Interviewer: The target is UPF0250 protein A9R00_04370 from Oceanospirillales: MPIKSTLPKGALSGNKTPKDAPKIEFPCANYPVKVVGQCIAGYDTIVIEVMRRYDPSLDISKVHAKDSAKGTFRSITLYINATGKDQLEKLHAELTSLDCVKMVM

The starting antibody Fv, numbered sequentially along each chain, is: VH: QVQLVQSGAEVKKPGSSVKVSCKASGYTFTKYGTHWVRQAPGQGLEWMGIIFHLYGRTYYNQRFKGRVTITADESTSTAYMELSSLRSEDTAVYYCARLANPRYGGDYWGQGTLVTVSS VL: DIVMTQTPLSLSVTPGQPASISCRSSQSLQNSKGVDYLHWYLQKPGQSPQLLIYKSSNRASGVPDRFSGSGSGTDFTLKISRVEAEDVGVYYCMQGFQSQPTFGQGTKLEIK

Structure prediction before any mutation:
Amino acid sequence: MPIKSTLPKGALSGNKTPKDAPKIEFPCANYPVKVVGQCIAGYDTIVIEVMRRYDPSLDISKVHAKDSAKGTFRSITLYINATGKDQLEKLHAELTSLDCVKMVM
Amino acid sequence: QVQLVQSGAEVKKPGSSVKVSCKASGYTFTKYGTHWVRQAPGQGLEWMGIIFHLYGRTYYNQRFKGRVTITADESTSTAYMELSSLRSEDTAVYYCARLANPRYGGDYWGQGTLVTVSS
Amino acid sequence: DIVMTQTPLSLSVTPGQPASISCRSSQSLQNSKGVDYLHWYLQKPGQSPQLLIYKSSNRASGVPDRFSGSGSGTDFTLKISRVEAEDVGVYYCMQGFQSQPTFGQGTKLEIK
Repeated sequence: MPIKSTLPKGALSGNKTPKDAPKIEFPCANYPVKVVGQCIAGYDTIVIEVMRRYDPSLDISKVHAKDSAKGTFRSITLYINATGKDQLEKLHAELTSLDCVKMVM
Repeated sequence: QVQLVQSGAEVKKPGSSVKVSCKASGYTFTKYGTHWVRQAPGQGLEWMGIIFHLYGRTYYNQRFKGRVTITADESTSTAYMELSSLRSEDTAVYYCARLANPRYGGDYWGQGTLVTVSS
Repeated sequence: DIVMTQTPLSLSVTPGQPASISCRSSQSLQNSKGVDYLHWYLQKPGQSPQLLIYKSSNRASGVPDRFSGSGSGTDFTLKISRVEAEDVGVYYCMQGFQSQPTFGQGTKLEIK
């Protein structure tokens, strides 16, 4: 039986999730978290330090980073061991609170 | 405690290349990127590029793209900058720098390496 | 590229007097959360640059409180309330708003 959560944008952070979207069963290995923010020096380090507080097993060798065409924004995608809805909500809230972060997906 | 120690001064002929090293100590090398910045005599600072040691990804100032290559050796905590097809206008002091998030610490700069290009 | 323009390019100041340096960027350095990615550096004679002010107004560790930064968007100011002999050098503003940082031309501060 699927547990409540969805993979599309807003599954845990938003309200417009599709009714039939799949729910996440916990624990969920390799759960993708995409963080878009200001392309500043140290951006990756800041995001990774927050991510590690919520998943100490974080594998940084799988990190994917991409810059916008003008170099203003950077997205960084990391894959975590998602252990529960509370973990994901707290992680999202802390990432969104960072002044260099624009969006967490 | 944080140190960036660069290789010594070099004198080069036009058309050759130079490779400057930057050995880091006092911090976890893979947590930070290493920037390269140069300063021609009597001139201001010019950013050349960065390597993110986390994944070895490099970004270059387009002015130098094609002539500059930035690399690193994680086992020795050393970054390298190689500038090819040297011209007299490349005479400058070359700095490596760790531009950390100021929230958690300050920036750190190497001592600079003078590269003189003369015929 | 974001162009950074400093004024003046040179200052000569009597010890104990204030100094003010202006930096203007060709586009806003402010992100959607109101944070200005403008930084100030001092390069003392014969030394590497050192960070003074980050994000427009925050003093770096160990920087005396006679240094202050202000401004937002495209217009920024570095002030020294009472210049001391050790403040001699070249001051640079730098934008960290984009992946390729750019520096102002520098402002040379001298003691007269």

Designer: Every structure and effect here is predicted, and none rests on a binding measurement.

Interviewer: In the first round, how does binding shift, if at all, with light N31T+K33Y+Y37W+S99L?

Designer: It shifts sharply downward in the prediction. In the starting design, our reference, light N31 and K33 hydrogen-bond to the target backbone around D99. Light Y37 rests on target Q38 and I40, and light S99 pairs backbones with target G71. The variant has no reliable pose, so crowding is only a guess.

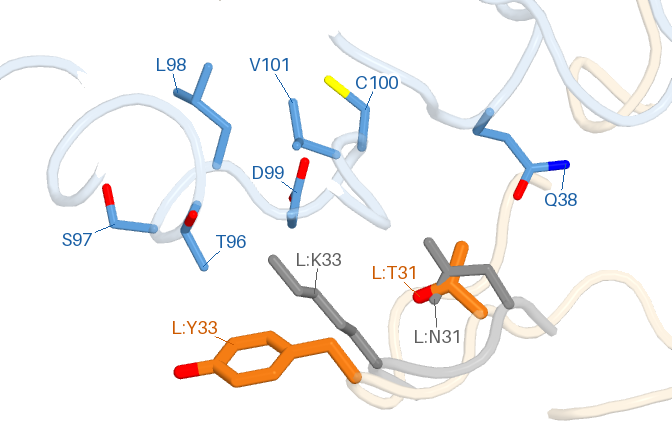
Light K33Y+N31T near target T96, L98, D99 and V101, with old side chains gray, new ones orange and target residues blue. Here and below, any dashes link polar atoms that lie close in one sampled model; a bond that most other predictions lack is treated as absent in the text.

Interviewer: Does heavy F52T + light N31Y+K55N retain less affinity than the reference?

Designer: Yes, it is predicted to retain far less, with no clear binding position. Heavy F52 has no stable contact to lose, but light N31 and K55 both hold target D99, the lysine through a salt bridge. Disturbing that pair may be the cost.

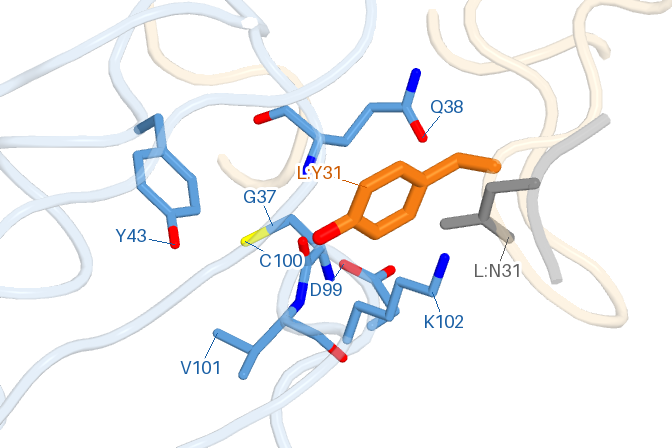
Light N31Y near target Q38 and D99.

Interviewer: After heavy F52Y, does the antibody bind more or less avidly?

Designer: More avidly, the prediction suggests, and this becomes the reference. This CDR-H2 position now lies against target A41. Heavy K31 also settles against target T45, though heavy R103 nears the like-charged target R53. Tyrosine adds only a hydroxyl, which plausibly suits the polar backbone of the loop around target A41.

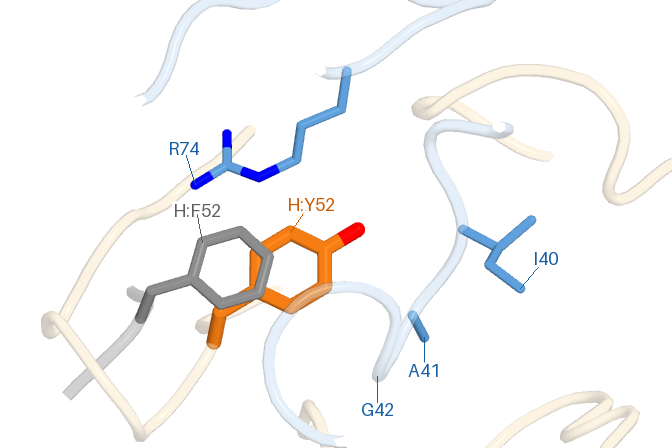
Heavy F52Y near target I40, A41 and G42.

Interviewer: What happens to binding with heavy L54I+Y104A + light G96V+Q98T?

Designer: Predicted binding improves, and all four mutations carry forward. Heavy I54 keeps target I48 and trades I60 for T45, so a branched side chain may suit that helix. Heavy 104 has no lasting contact either way, light V96 grazes target C39 and I40, and light T98 gives up a hydrogen bond to target T72. Elsewhere, heavy Y55 gains target I48 and heavy R57 bonds to target A65's backbone, while heavy K31 loses its contacts. No single mutation can take the credit.

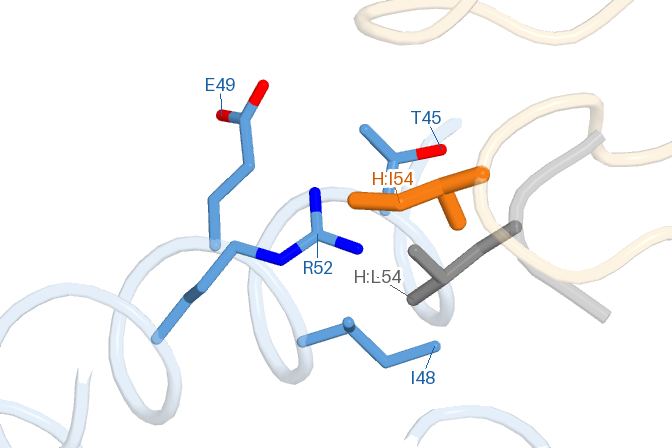
Heavy L54I near target T45, I48 and E49.

Interviewer: What does heavy L99V do to affinity?

Designer: It lowers predicted affinity greatly, so the reference stays. This CDR-H3 leucine only brushes target A41, yet the variant has no dependable pose. The contacts don't explain it.

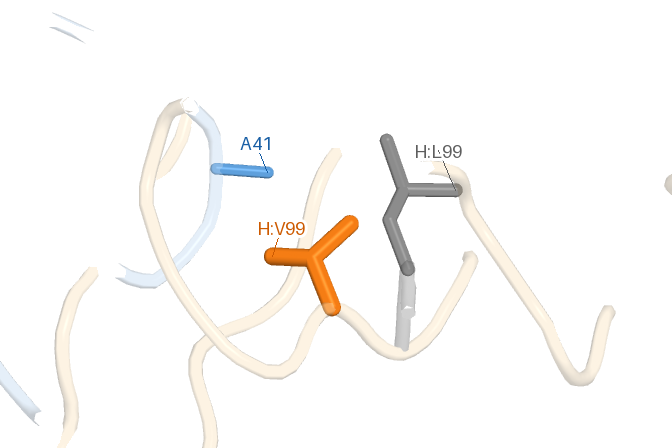
Heavy L99V near target A41.

Interviewer: Can heavy Y55T be regarded as beneficial for engaging the target?

Designer: No, it is predicted to be highly detrimental. The CDR-H2 tyrosine hydrogen-bonds to target D44 and lies against D44, I48 and V63. Threonine keeps only V63. It has a hydroxyl too, but is probably too short to span the acid and the hydrophobic patch.

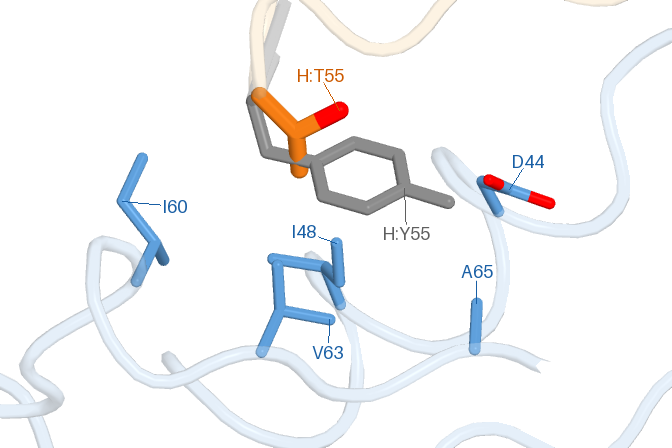
Heavy Y55T near target D44, I48 and V63.

Interviewer: How does binding shift with heavy R103N + light K33Y+V96I?

Designer: Steeply downward, as modelled. Heavy N103 removes the charge near target R53, and light I96 makes fuller contact with target I40. But light K33 bonds to the backbones of target T96, L98 and V101, and tyrosine keeps only V101. Lysine's charged amine can gather several carbonyls at a helix end, and losing that may outweigh the gains.

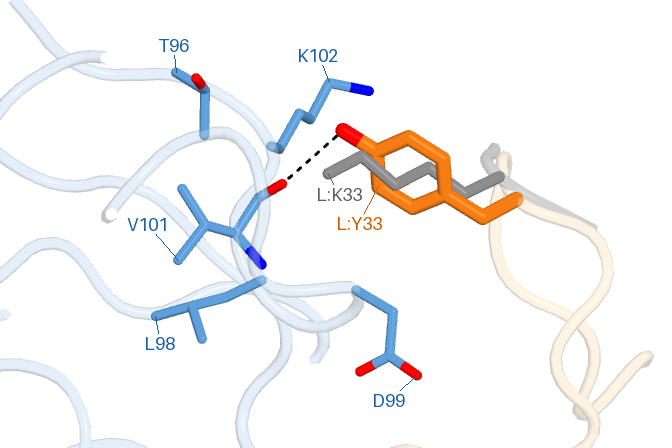
Light K33Y near target T96, L98 and V101.

Interviewer: Does heavy Y55T+L99F+P102D+R103K retain less affinity than the reference?

Designer: Yes, much less by prediction. Heavy F99 reaches target A41 and G42, but heavy T55 only skims target D44 and I48, heavy D102 loses proline's contact with target I40, and heavy K103 finds no partner. Y55T already hurts alone, so it probably contributes.

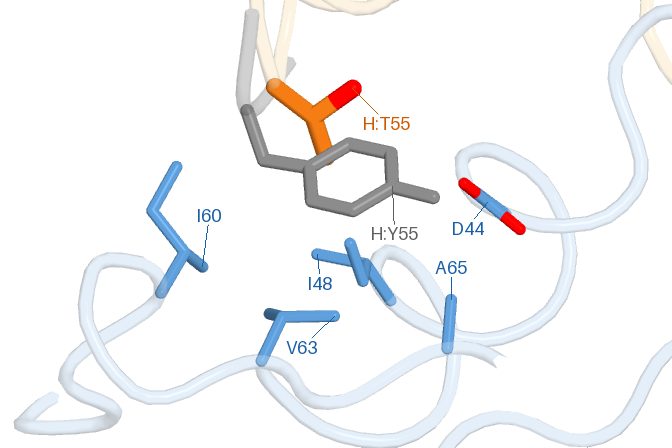
Heavy Y55T near target D44, I48 and V63.

Interviewer: After heavy G33A+L99V + light N31S, is binding more or less avid?

Designer: More avid in the prediction, making this the reference. Heavy V99 and I50 now sit against target A41. Heavy A33 just brushes target T45, as glycine does, and light S31 gives up the bond to target D99 and grazes Q38. Since L99V alone does badly, its effect seems to depend on the accompanying mutations.

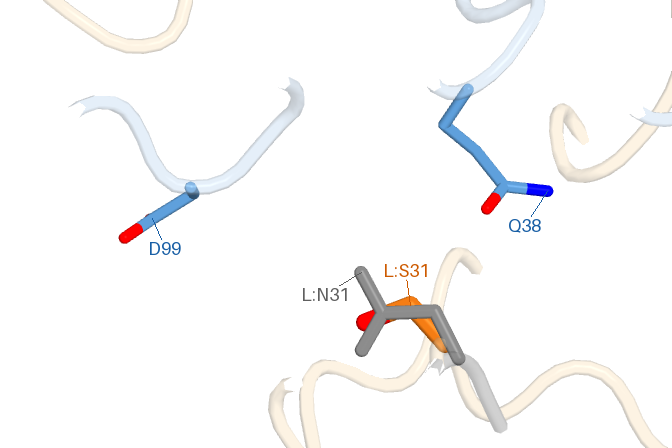
Light N31S near target Q38 and D99.

Interviewer: What happens with heavy I50L+Y52W+Y59D+R103D?

Designer: Modelled binding deteriorates badly, and the pose moves. In the reference, heavy Y52 bonds to the backbones of target I40 and G42. Tryptophan instead lies across target D44, T45, I48 and I60, perhaps too bulky for the original spot. Heavy L50 loses target A41, heavy D59 loses bonds to target D44 and R74, and heavy D103 loses a salt bridge to target E94.

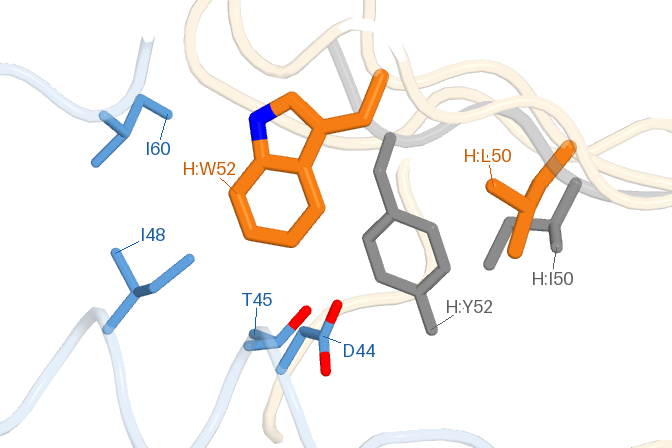
Heavy Y52W+I50L near target D44, T45, I48 and I60.

Interviewer: What does heavy Y55T do to affinity on the current reference?

Designer: It lowers it, according to the prediction. Threonine keeps target I60 and V63 but loses I48 and the D44 hydrogen bond. Small gains nearby apparently cannot replace tyrosine's reach.

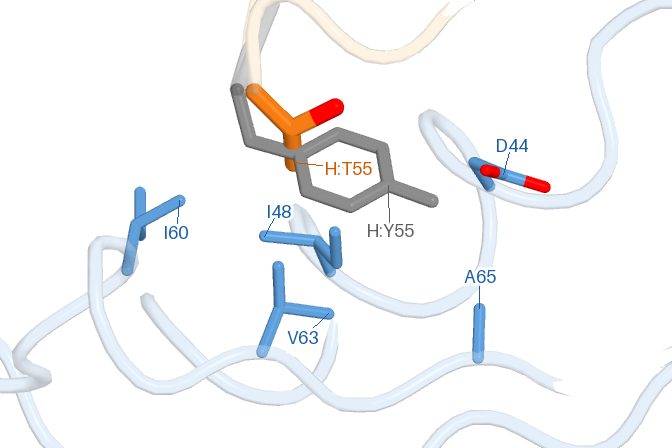
Heavy Y55T near target D44, I48, I60 and V63.

Interviewer: Can heavy K31H+Y59E+N101I + light S31V be regarded as beneficial?

Designer: No, it is computed to be very detrimental, with no trustworthy pose. In the reference, heavy K31 rests on target E49, while heavy N101 and light S31 make only glancing contact. Heavy Y59 bonds to target D44 and R74, and glutamate there might repel the aspartate, but this round cannot isolate that.

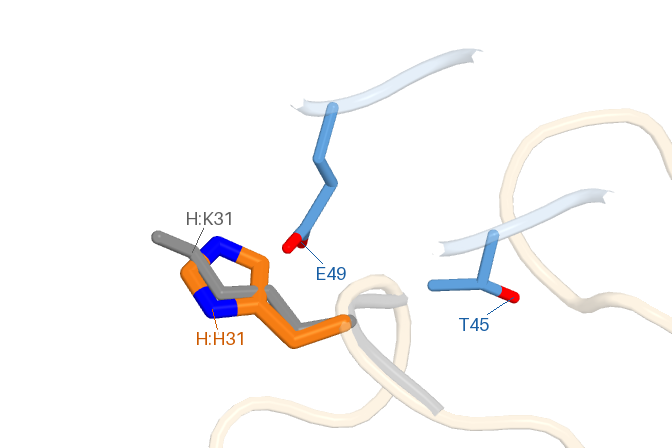
Heavy K31H near target T45 and E49.

Interviewer: Can you tell me how binding shifts with heavy Y55T + light Q30L+D36N?

Designer: It is predicted to shift downward. Neither light position engages the target steadily, before or after. Heavy T55 again loses target D44 and I48, which is the likely cause.

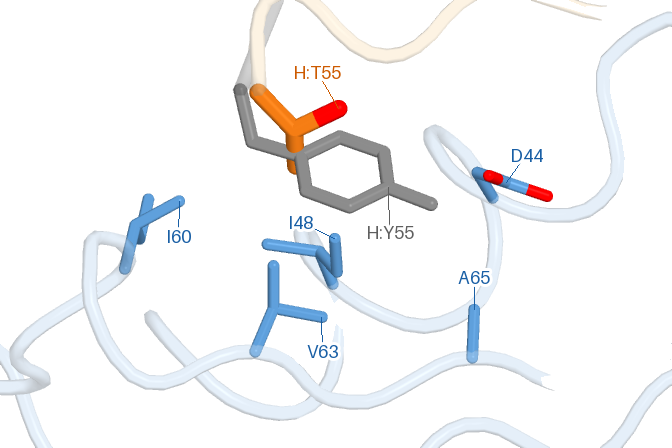
Heavy Y55T near target D44, I48, I60 and V63.

Interviewer: Does heavy R57Y+R103Y + light S31D+V96I retain less affinity than the reference?

Designer: Yes, far less is expected, and its placement is uncertain. The heavy arginines supply the bond to target A65 and the salt bridge to target E94, whereas both light residues touch only faintly. Losing the arginines may matter, as may adding an acid near target D99.

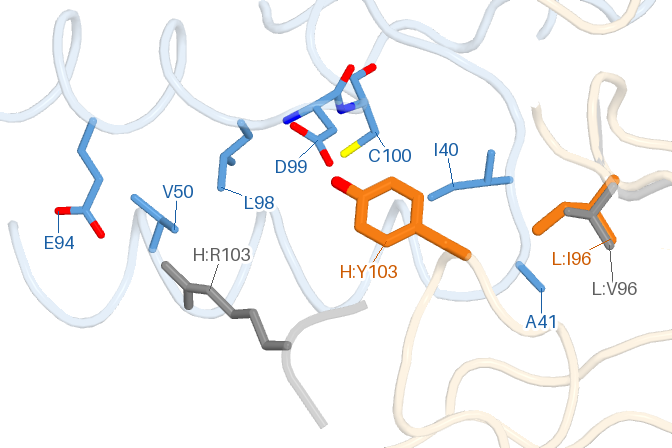
Heavy R103Y + light V96I near target I40, E94 and D99.

Interviewer: After heavy R57V + light K55R+S99F, does it bind more or less avidly?

Designer: Much less avidly, the model suggests, and no convincing pose emerges. All three original residues make polar links: heavy R57 to target A65, light K55 to target D99 and light S99 to target G71. Phenylalanine might crowd that last, close backbone pairing.

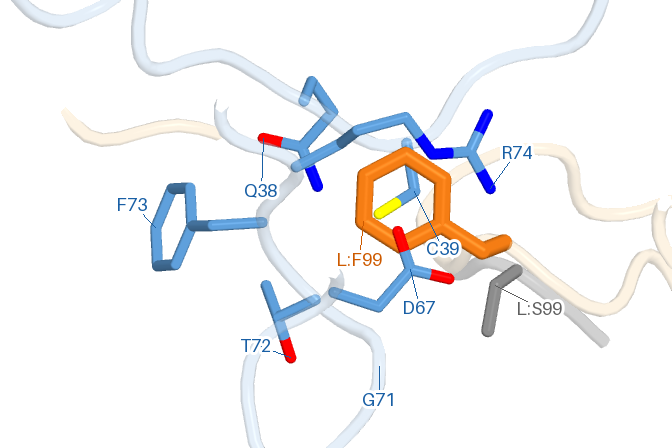
Light S99F near target C39, G71 and T72.

Interviewer: What happens when the antibody carries light S32D?

Designer: Predicted binding stays about level, so the reference keeps serine. Aspartate turns a faint CDR-L1 contact with target K102 into a salt bridge. Its benefit may be offset by the cost of stripping water from both charges.

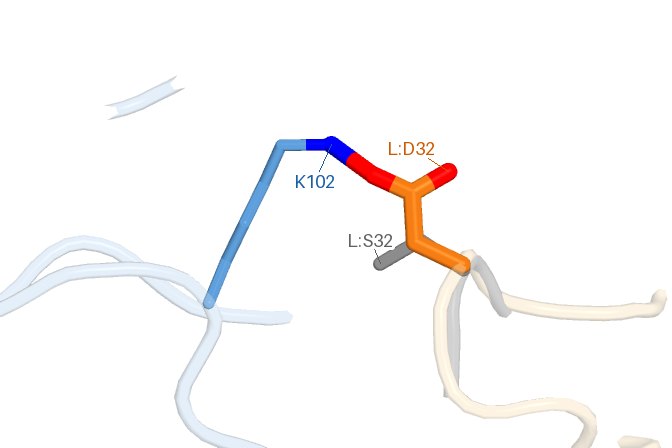
Light S32D near target K102.

Interviewer: What does heavy K31H+Y55L + light S99Y do to affinity?

Designer: It lowers computed affinity severely and leaves the pose unresolved. Heavy L55 cannot supply tyrosine's bond to target D44, light Y99 may crowd target G71, and heavy H31 replaces the lysine against target E49. Any of these could contribute.

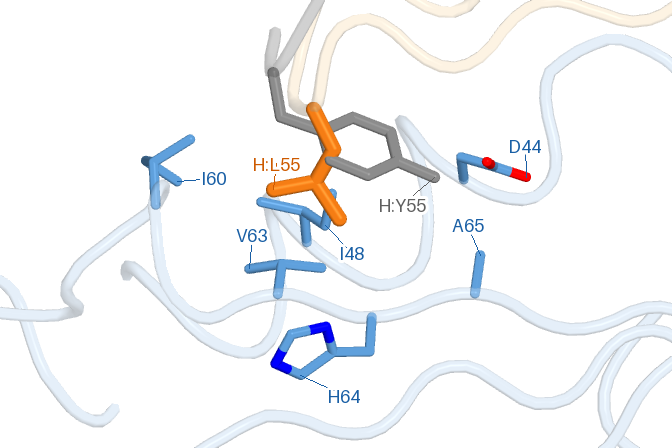
Heavy Y55L near target D44, I48, I60 and V63.

Interviewer: Is heavy R57L + light Y37V+V96N beneficial for engagement?

Designer: No, it is strongly detrimental in the prediction, with no settled pose. It replaces the heavy arginine bonded to target A65 and the light tyrosine linking target Q38, I40 and D99. Light N96 also brings a polar group toward hydrophobic target I40, plausibly a poor match.

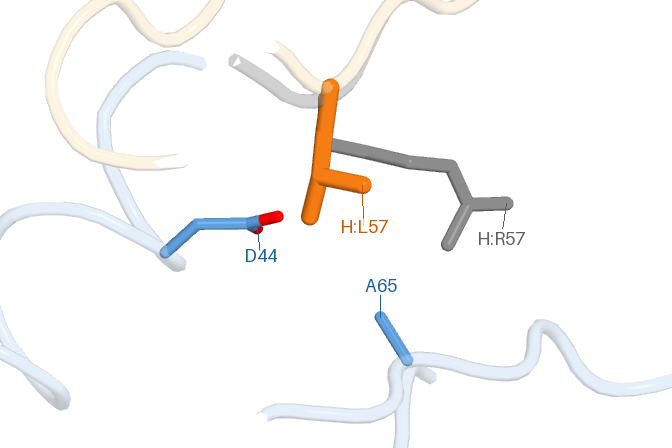
Heavy R57L near target D44 and A65.

Interviewer: Which design is best overall?

Designer: The round nine reference, carrying heavy G33A+F52Y+L54I+L99V+Y104A + light N31S+G96V+Q98T. It is predicted to bind far better than the start, with a confidently modelled interface.

Its sequence is: VH: QVQLVQSGAEVKKPGSSVKVSCKASGYTFTKYATHWVRQAPGQGLEWMGIIYHIYGRTYYNQRFKGRVTITADESTSTAYMELSSLRSEDTAVYYCARVANPRAGGDYWGQGTLVTVSS VL: DIVMTQTPLSLSVTPGQPASISCRSSQSLQSSKGVDYLHWYLQKPGQSPQLLIYKSSNRASGVPDRFSGSGSGTDFTLKISRVEAEDVGVYYCMQVFTSQPTFGQGTKLEIK

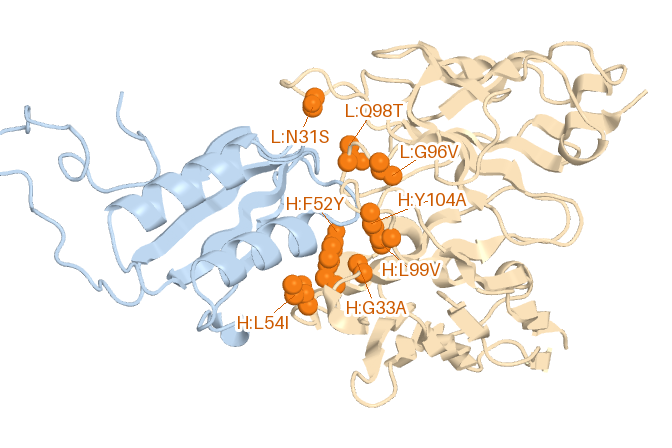
The final complex, with the target pale blue, the antibody pale orange and side chains that differ from the start as orange spheres.

Interviewer: What does this target want from a binder?

Designer: The predictions favor CDR-H2 tyrosines that combine packing with hydrogen bonds: heavy Y52 at the target's I40 to G42 loop, heavy Y55 across target D44, I48, I60 and V63, and heavy Y59 between target D44 and R74. Single mutations support the first two. Aliphatic side chains appear to suit the surroundings, with heavy I50 and V99 on target A41 and heavy I54 on the adjoining helix, though the valine depends on context.

On the light chain, they favor K33 at the target's helix end, K55 against target D99, Y37 and F97 over target Q38, and a small residue at 99. That evidence is less direct, coming from contacts and combined mutations, as is the case for heavy R57 and R103.

They argue against shortening heavy Y55 and, more tentatively, against bulky replacements at light 33 or 99. A new salt bridge at target K102 brings no predicted gain, so preserving the existing hydrogen bonds looks more valuable than simply adding contacts.